# A nanobody against the FKBP-type domain of trigger factor

The starting design was a nanobody that sat with all three CDR loops against the FKBP-type PPIase domain of trigger factor from Solibacter usitatus. Every structure and every effect on binding described here was computed, not measured.

Target sequence: GDFAVVSLESLEGVSGDPVKTDEMQLEIGAKETFEAFNENLRGLSPGDEKDFEVEYPADYGSEKLAGRKVKFHAVVKGLRKKELP

Starting nanobody: EVQLVESGGGVVQPGRSLRLSCAASGFPFSNYIMHWVRQAPGKGLEWIGNIDFFGGTNYNPSLKSLVTISRDDSTNTLYLQMNSLRAEDTAIYYCARANYNLFTPPRPGGPFDYWGKGTLVTVSS

Computed backbone of the complex, before any changes:
């Protein structure tokens, strides 16, 4: 239920220049999350890094990812507790 | 709460340009694919295009020469630049959030989970 703040950079699986993002928020363990993210990011701490693959469905709304097996380098930047009202 | 607020609409003359904004709050904006959709009077919804989390864009082929979508993740703002406006571009313009993000697959039940209230663009002589 907690959130991780992660940066991702593609290592393999996209054509042309690699893609990367900074400081994206992920709810760890969420049911809808691709299992690759849950399995590989569970238990990591700020400063930890990991490489892993994610398979995206062909009907995904990003041409860079759609239908591809993408290897990401992930860096955990921080952890945040899920805020409740 | 998730909020999407469009602005920048108004009356413009044919041939002119207009930039619409969509201010996003209540969610991690940079995680989401964002879309623009419009509805002309008496017509159904027409998809304009989207922008993914890397800045990559996809456009409705019938509109791609007229529009440019961009985003500024530092200000949580989505933009639609429209050029060479025509009377048929008169519509309410909505921004919409995809029902999935970088970390989740698309889900059944429609492509969008949140919409703005829209901003009206009227192209008139």

Numbering runs sequentially along each chain, with no antibody scheme. In the binder's CDR3, Leu102 and Phe103 lay against a hydrophobic patch formed by target Val6, Leu8, Met24, Leu26 and Phe37. CDR2 met the target loop carrying Tyr60, Gly61 and Ser62, while CDR1 reached the target strand at Met24 and Gln25. Each variant was built on the best design so far, called the parent.

1. Leu102Phe changed a CDR3 residue that touched target Leu8 and Met24 and hydrogen-bonded through its backbone to Tyr56 and Tyr60. Predicted binding went up, and this variant became the parent. The ring added target Thr21, Phe37 and Phe72, although the Tyr56 bond was lost. It probably filled a hydrophobic pocket more completely than leucine had.

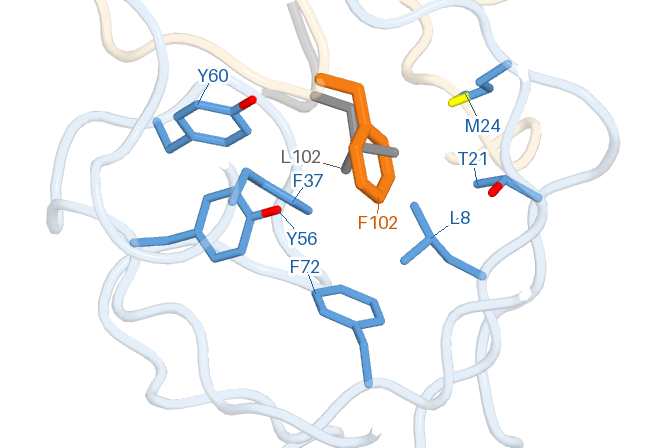
Leu102Phe, with the old side chain gray, the new one orange, and target residues including Thr21, Phe37 and Phe72 blue. Throughout, dashed lines are the polar contacts of just the one model drawn; the description keeps to bonds found in a majority of the models.

2. Thr104Gly removed a CDR3 side chain that rested against target Glu32. The computed verdict was neutral for binding, and the parent stayed. Glycine only grazed the target, and binder Asn50 lost its hydrogen bond to target Gly61, suggesting that neither interaction contributed much.

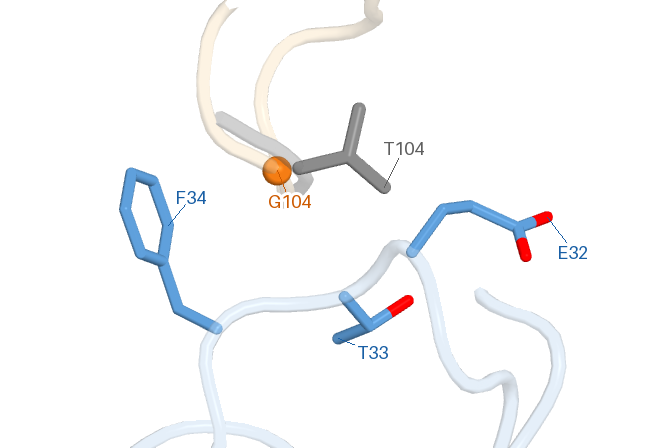
Thr104Gly beside target Glu32, Thr33 and Phe34.

3. Tyr100His replaced a CDR3 ring that lay against target Tyr60 and hydrogen-bonded to the Gly61 backbone. It produced no net change in predicted binding and was not kept. Histidine made the same contacts, so a smaller polar ring could apparently do the same job.

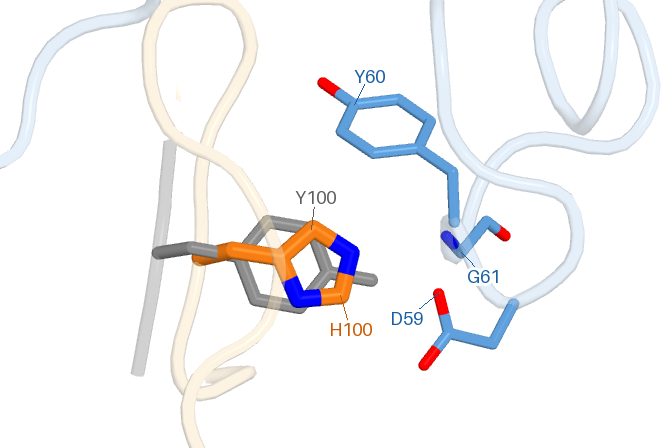
Tyr100His beside target Asp59, Tyr60 and Gly61.

4. Ser30Lys and Asn31Gln in CDR1 came with Gly56Gln in CDR2. The serine had brushed target Met24, the asparagine had bonded to the Gln25 backbone, and the glycine had no lasting contact. The variant showed better predicted binding and became the parent. Lys30 hydrogen-bonded to the backbones of target Asp22 and Glu23 and leaned on Met24. Gln31 kept the old bond while lying against target Met24 and Gln25, and Gln56 reached target Lys64. Longer side chains plausibly bridged gaps at the rim, though the credit could not be divided.

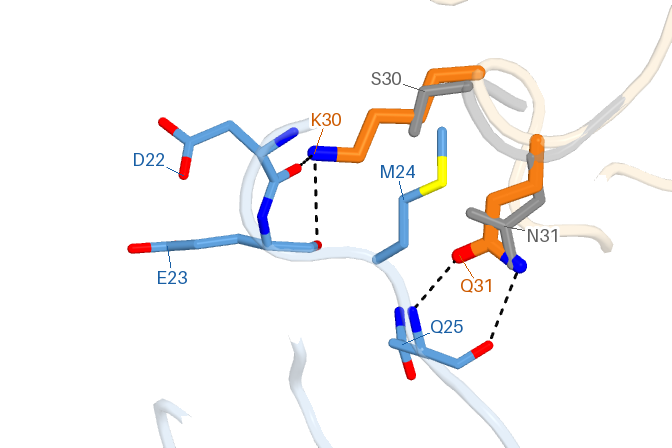
Ser30Lys and Asn31Gln along target Asp22, Glu23, Met24 and Gln25.

5. Asp52His altered a CDR2 residue that touched and hydrogen-bonded to target Ser62. The variant showed greatly reduced binding in the prediction and was dropped. Histidine bonded to the target's Gly61 backbone instead, and binder Ile33 and Phe53 lost contacts with that loop. Aspartate may have held the loop where its neighbours could reach it.

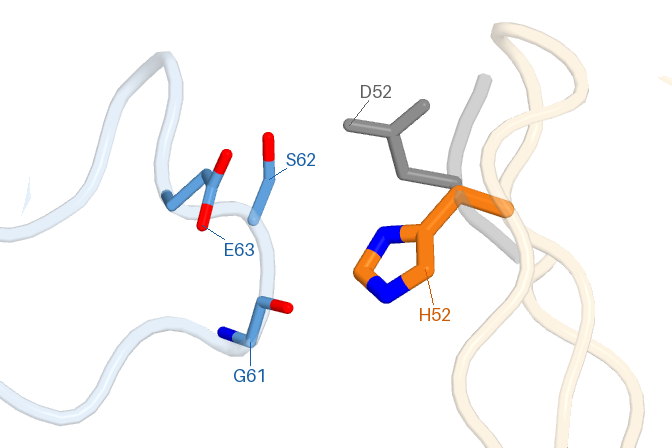
Asp52His beside target Gly61, Ser62 and Glu63.

6. Phe102Asp put a carboxylate where the ring had met target Leu8, Thr21, Met24, Phe37 and Phe72. Predicted binding fell sharply, and the parent stayed. The complex could not be modelled with confidence, so the new contacts were unknown, but burying a charge among hydrophobic residues was probably costly.

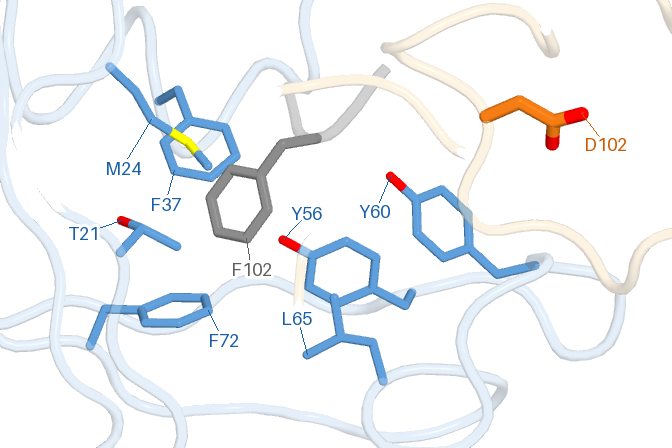
Phe102Asp laid onto the parent's pose, among target residues including Met24, Phe37 and Phe72.

7. Phe102Leu exchanged the ring in that same pocket for the original leucine. The computed verdict was destabilizing for binding, so phenylalanine remained. Leucine touched target Leu8 and bonded through its backbone to Tyr56, but missed Thr21, Met24, Phe37 and Phe72. Hydrophobicity alone seemed insufficient without the ring's reach.

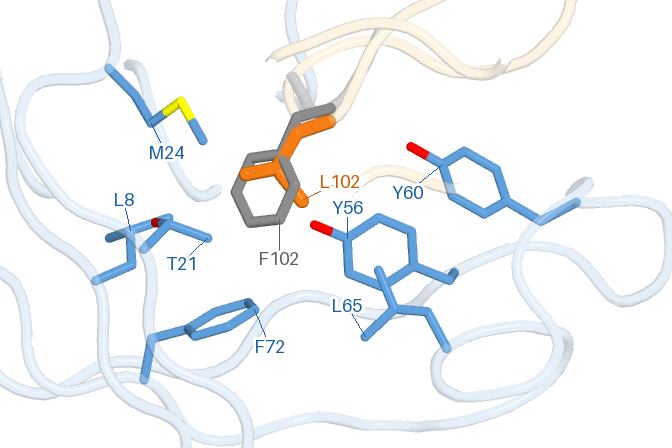
Phe102Leu among target Leu8, Thr21, Met24, Tyr56 and Phe72.

8. Asp52Tyr placed an aromatic ring at the CDR2 position that bonded to target Ser62. Introduced into the parent, it produced a loss in predicted binding and was set aside. Like histidine, tyrosine traded that bond for one to the target's Gly61 backbone and cost binder Ile33 its contacts there, which likely caused the loss. The contacts did not explain why tyrosine was penalized less.

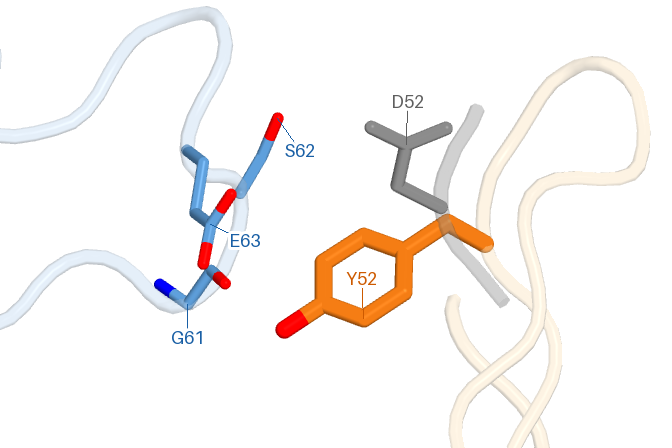
Asp52Tyr beside target Gly61, Ser62 and Glu63.

9. Asp52Asn swapped the partner of target Ser62 for a neutral residue of similar size. The variant showed far poorer predicted binding and was not kept. Asparagine also switched to the target's Gly61 backbone, and binder Ile33 and Phe53 lost touch with Ser62. Bulk could hardly explain this, which pointed to the carboxylate itself.

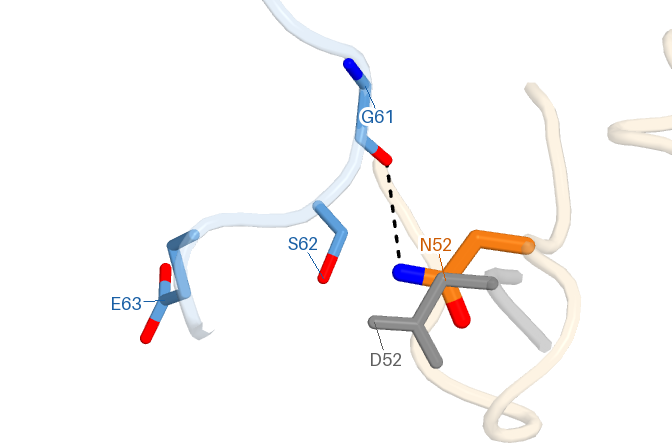
Asp52Asn beside target Gly61, Ser62 and Glu63.

10. Gln31Glu added a charge to the CDR1 residue that lay along target Met24 and Gln25 and bonded to the latter's backbone. The variant showed essentially unchanged binding in the prediction, and the parent stayed. Glutamate preserved those contacts, suggesting that length mattered more here than charge.

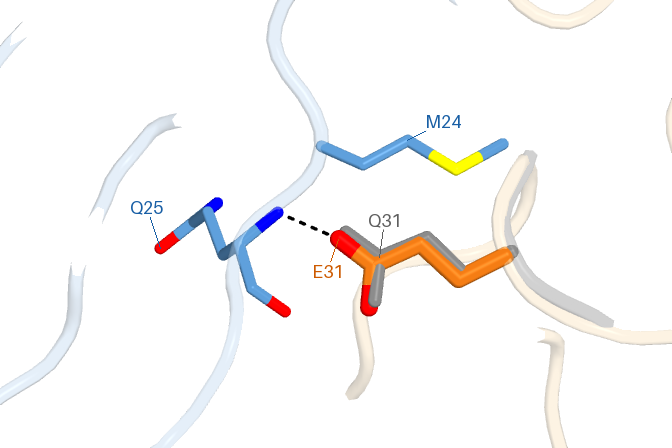
Gln31Glu beside target Met24 and Gln25.

11. Phe102Tyr, Thr104Ser and Pro106Val all fell in CDR3. Phe102 had filled the pocket, Thr104 had touched target Glu32 and bonded through its backbone to Tyr60, and Pro106 had rested on that tyrosine. Predicted binding went down, and none was kept. Tyr102 lost target Phe37 but gained a backbone bond to Tyr56, Ser104 lost target Glu32, and Val106 added target Asp59. A buried hydroxyl or a looser loop could have been responsible.

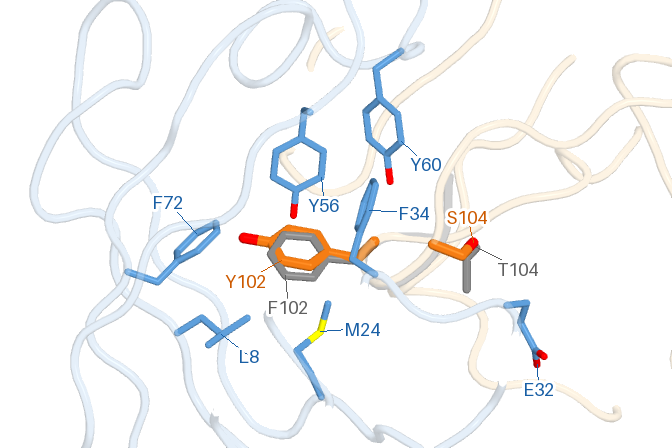
Phe102Tyr and Thr104Ser with target Leu8, Met24, Glu32, Tyr56 and Tyr60.

12. Ile33Thr in CDR1 accompanied Phe102Trp and Phe103Tyr. Ile33 had touched target Gly61 and Ser62, Phe102 had occupied the pocket, and Phe103 had covered target Val6, Leu8, Met24, Leu26 and Phe37. The computed verdict was strongly destabilizing for binding, and the parent stayed. The new threonine made no stable contact. Trp102 took over the patch that Phe103 had covered, while Tyr103 shifted toward target Glu27 and Thr33. The enlarged rings may have competed for space.

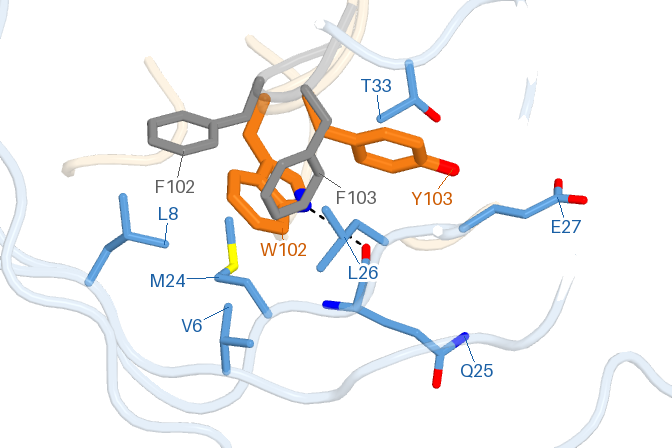
Phe102Trp and Phe103Tyr with target Val6, Leu8, Met24, Leu26 and Glu27.

13. Asn50Ser and Phe53Tyr in CDR2 were combined with Phe103Val. Asn50 had grazed target Gly61, Phe53 had touched target Tyr60, Ser62 and Leu65, and Phe103 had covered the hydrophobic patch. Together they produced a large loss in predicted binding and were dropped. Ser50 made no lasting contact, Tyr53 hydrogen-bonded to target Tyr60, and Val103 fell short of target Val6, Leu8 and Met24. Uncovering the patch was a likely cause, though it was not tested alone.

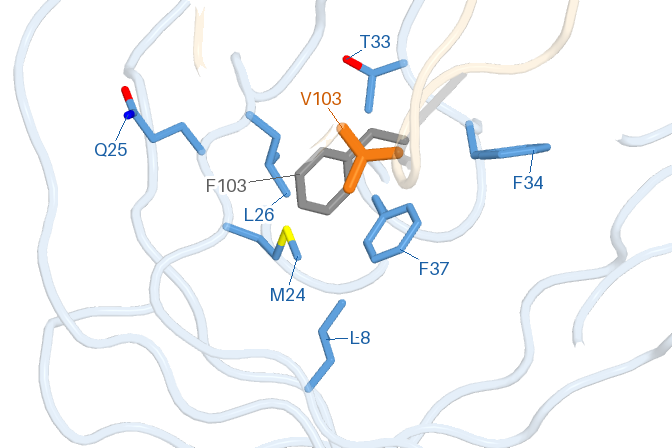
Phe103Val among target Leu8, Met24, Leu26 and Phe37.

14. Lys30Tyr, Asp52His and Phe103Tyr changed the residues that held, respectively, the target's Asp22 and Glu23 backbones, its Ser62 and its hydrophobic patch. The variant showed far poorer predicted binding and was discarded. No reliable placement on the target emerged. Asp52His had been damaging alone and might have sufficed here.

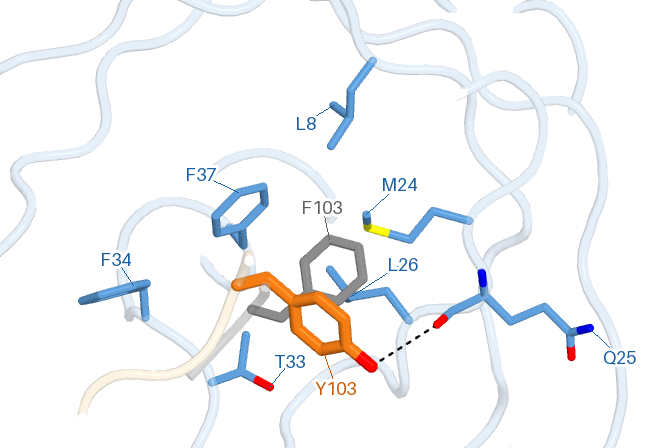
Phe103Tyr with target Leu8, Met24, Leu26 and Phe37.

15. Gln31Asp, Asn58Ser and Thr104Val altered each CDR in turn. Gln31 had engaged target Met24 and Gln25, Asn58 target Glu63, and Thr104 target Glu32 and Tyr60. The variant showed much reduced binding in the prediction, and the parent stayed. Asp31 lost target Gln25, Ser58 scarcely reached Glu63, and Val104 lacked the backbone bond to Tyr60. Binder Lys30 also lost its bond to target Asp22, so several small losses may have added up.

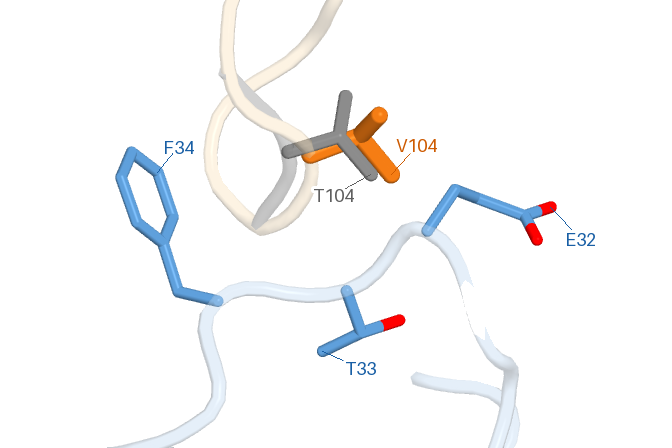
Thr104Val beside target Glu32, Thr33 and Phe34.

16. Phe103Trp enlarged the ring on the hydrophobic patch, at a residue whose backbone bonded to that of target Phe34. Predicted binding went up, and this variant became the parent. Tryptophan kept those contacts, added target Gln25 and Leu41, and hydrogen-bonded to the Gln25 backbone. The indole probably suited the site by offering both more surface and an NH donor, even though binder Phe102 lost target Thr21.

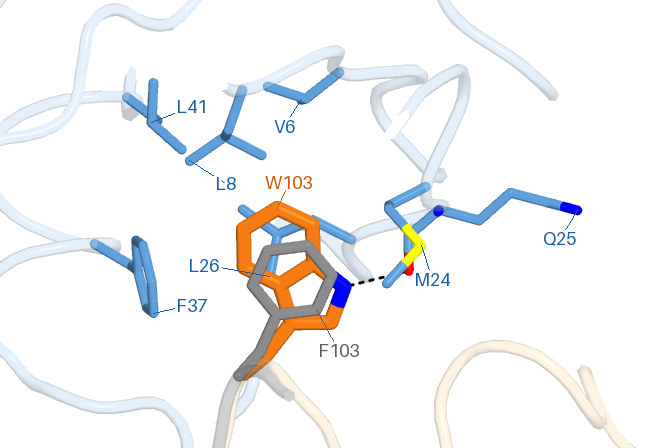
Phe103Trp among target Val6, Leu8, Met24, Gln25, Leu26, Phe37 and Leu41.

17. Lys30Ser, Phe102Ile and Trp103Phe shortened the lysine bonded to target Asp22 and Glu23 and both residues lying against target Leu8, Met24 and Phe37. The computed verdict was strongly destabilizing for binding, and none was kept. Ser30 lost the lysine's bonds, Ile102 lost target Leu8 and Phe37, and Phe103 lost target Leu8, Gln25 and Leu41. Rim and core had apparently weakened together.

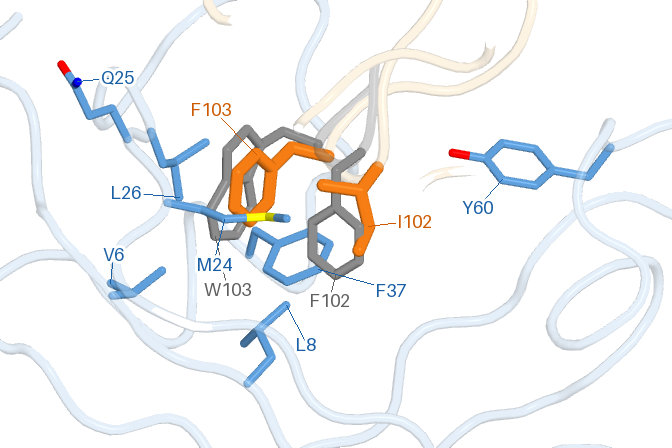
Phe102Ile and Trp103Phe with target Leu8, Met24, Gln25 and Phe37.

18. Asn50Ser, Asp52His and Phe102Val replaced the residues bonded to target Gly61 and Ser62, along with the ring in the pocket. They produced a large loss in predicted binding, and the parent stayed. Ser50 lost contact, His52 again bonded to target Gly61 instead of Ser62, and Val102 only skimmed the pocket. An underfilled pocket probably compounded the penalty already seen with histidine.

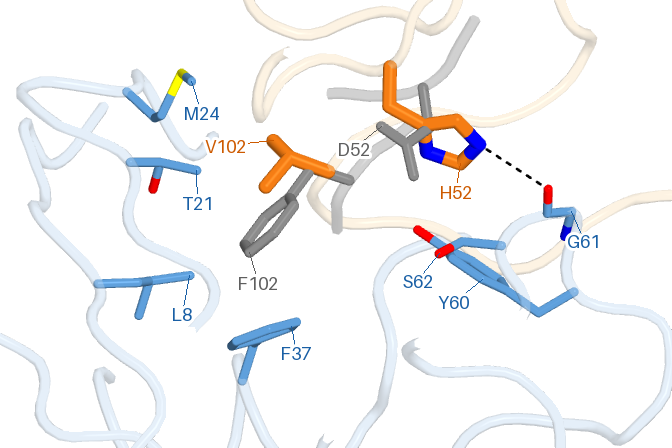
Asp52His and Phe102Val with target Leu8, Met24, Phe37, Gly61 and Ser62.

19. Gln31Asn, Phe102Leu and Trp103Phe restored starting residues at positions that touched target Met24 and Gln25, the pocket and the patch. The variant showed far poorer predicted binding and was dropped. Asn31 kept its hydrogen bond but no longer lay against target Gln25, Leu102 missed target Phe37, and Phe103 gave up target Gln25 and Leu41. The smaller side chains presumably left the interface less well filled.

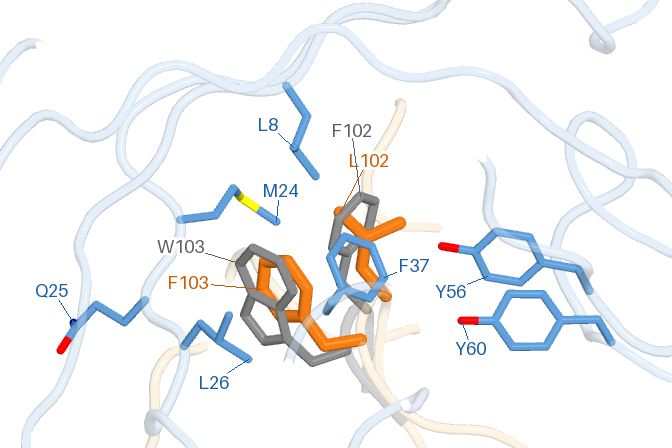
Phe102Leu and Trp103Phe with target Leu8, Met24, Gln25 and Phe37.

The best design overall was variant 16, carrying Ser30Lys, Asn31Gln, Gly56Gln, Leu102Phe and Phe103Trp. Its predicted binding was far better than that of the start, and its interface was modelled with confidence.

Final nanobody: EVQLVESGGGVVQPGRSLRLSCAASGFPFKQYIMHWVRQAPGKGLEWIGNIDFFGQTNYNPSLKSLVTISRDDSTNTLYLQMNSLRAEDTAIYYCARANYNFWTPPRPGGPFDYWGKGTLVTVSS

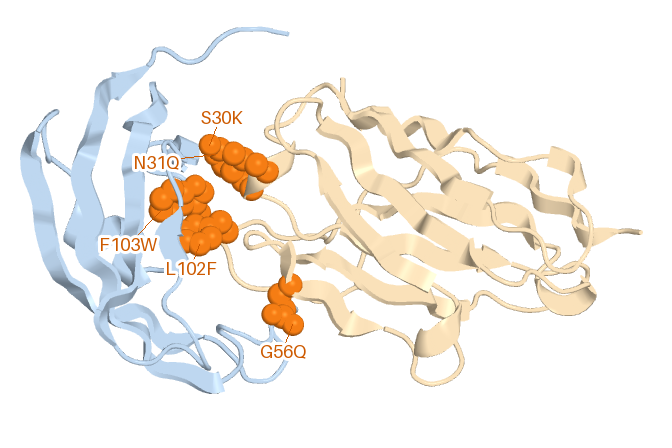
The whole final complex, with the target pale blue, the binder pale orange, and side chains that differ from the start as orange spheres.

For this target, the predictions favored an aromatic pair in the binder's CDR3: phenylalanine at 102 to fill the pocket by target Leu8, Met24 and Phe37, and tryptophan at 103 to cover the adjoining patch and bond to the target's Gln25 backbone. In CDR2 they favored aspartate at 52, the only residue tried there that hydrogen-bonded to target Ser62. At the rim they favored, as a group, long polar side chains at binder positions 30, 31 and 56. Glutamate at 31, histidine at 100 and glycine at 104 were each tolerated.

The predictions argued against replacing binder Asp52, even with asparagine, and against a negative charge or a smaller aliphatic residue at 102. Tyrosine or tryptophan at 102 and valine or tyrosine at 103 also appeared unfavorable, although these were seen only alongside other mutations.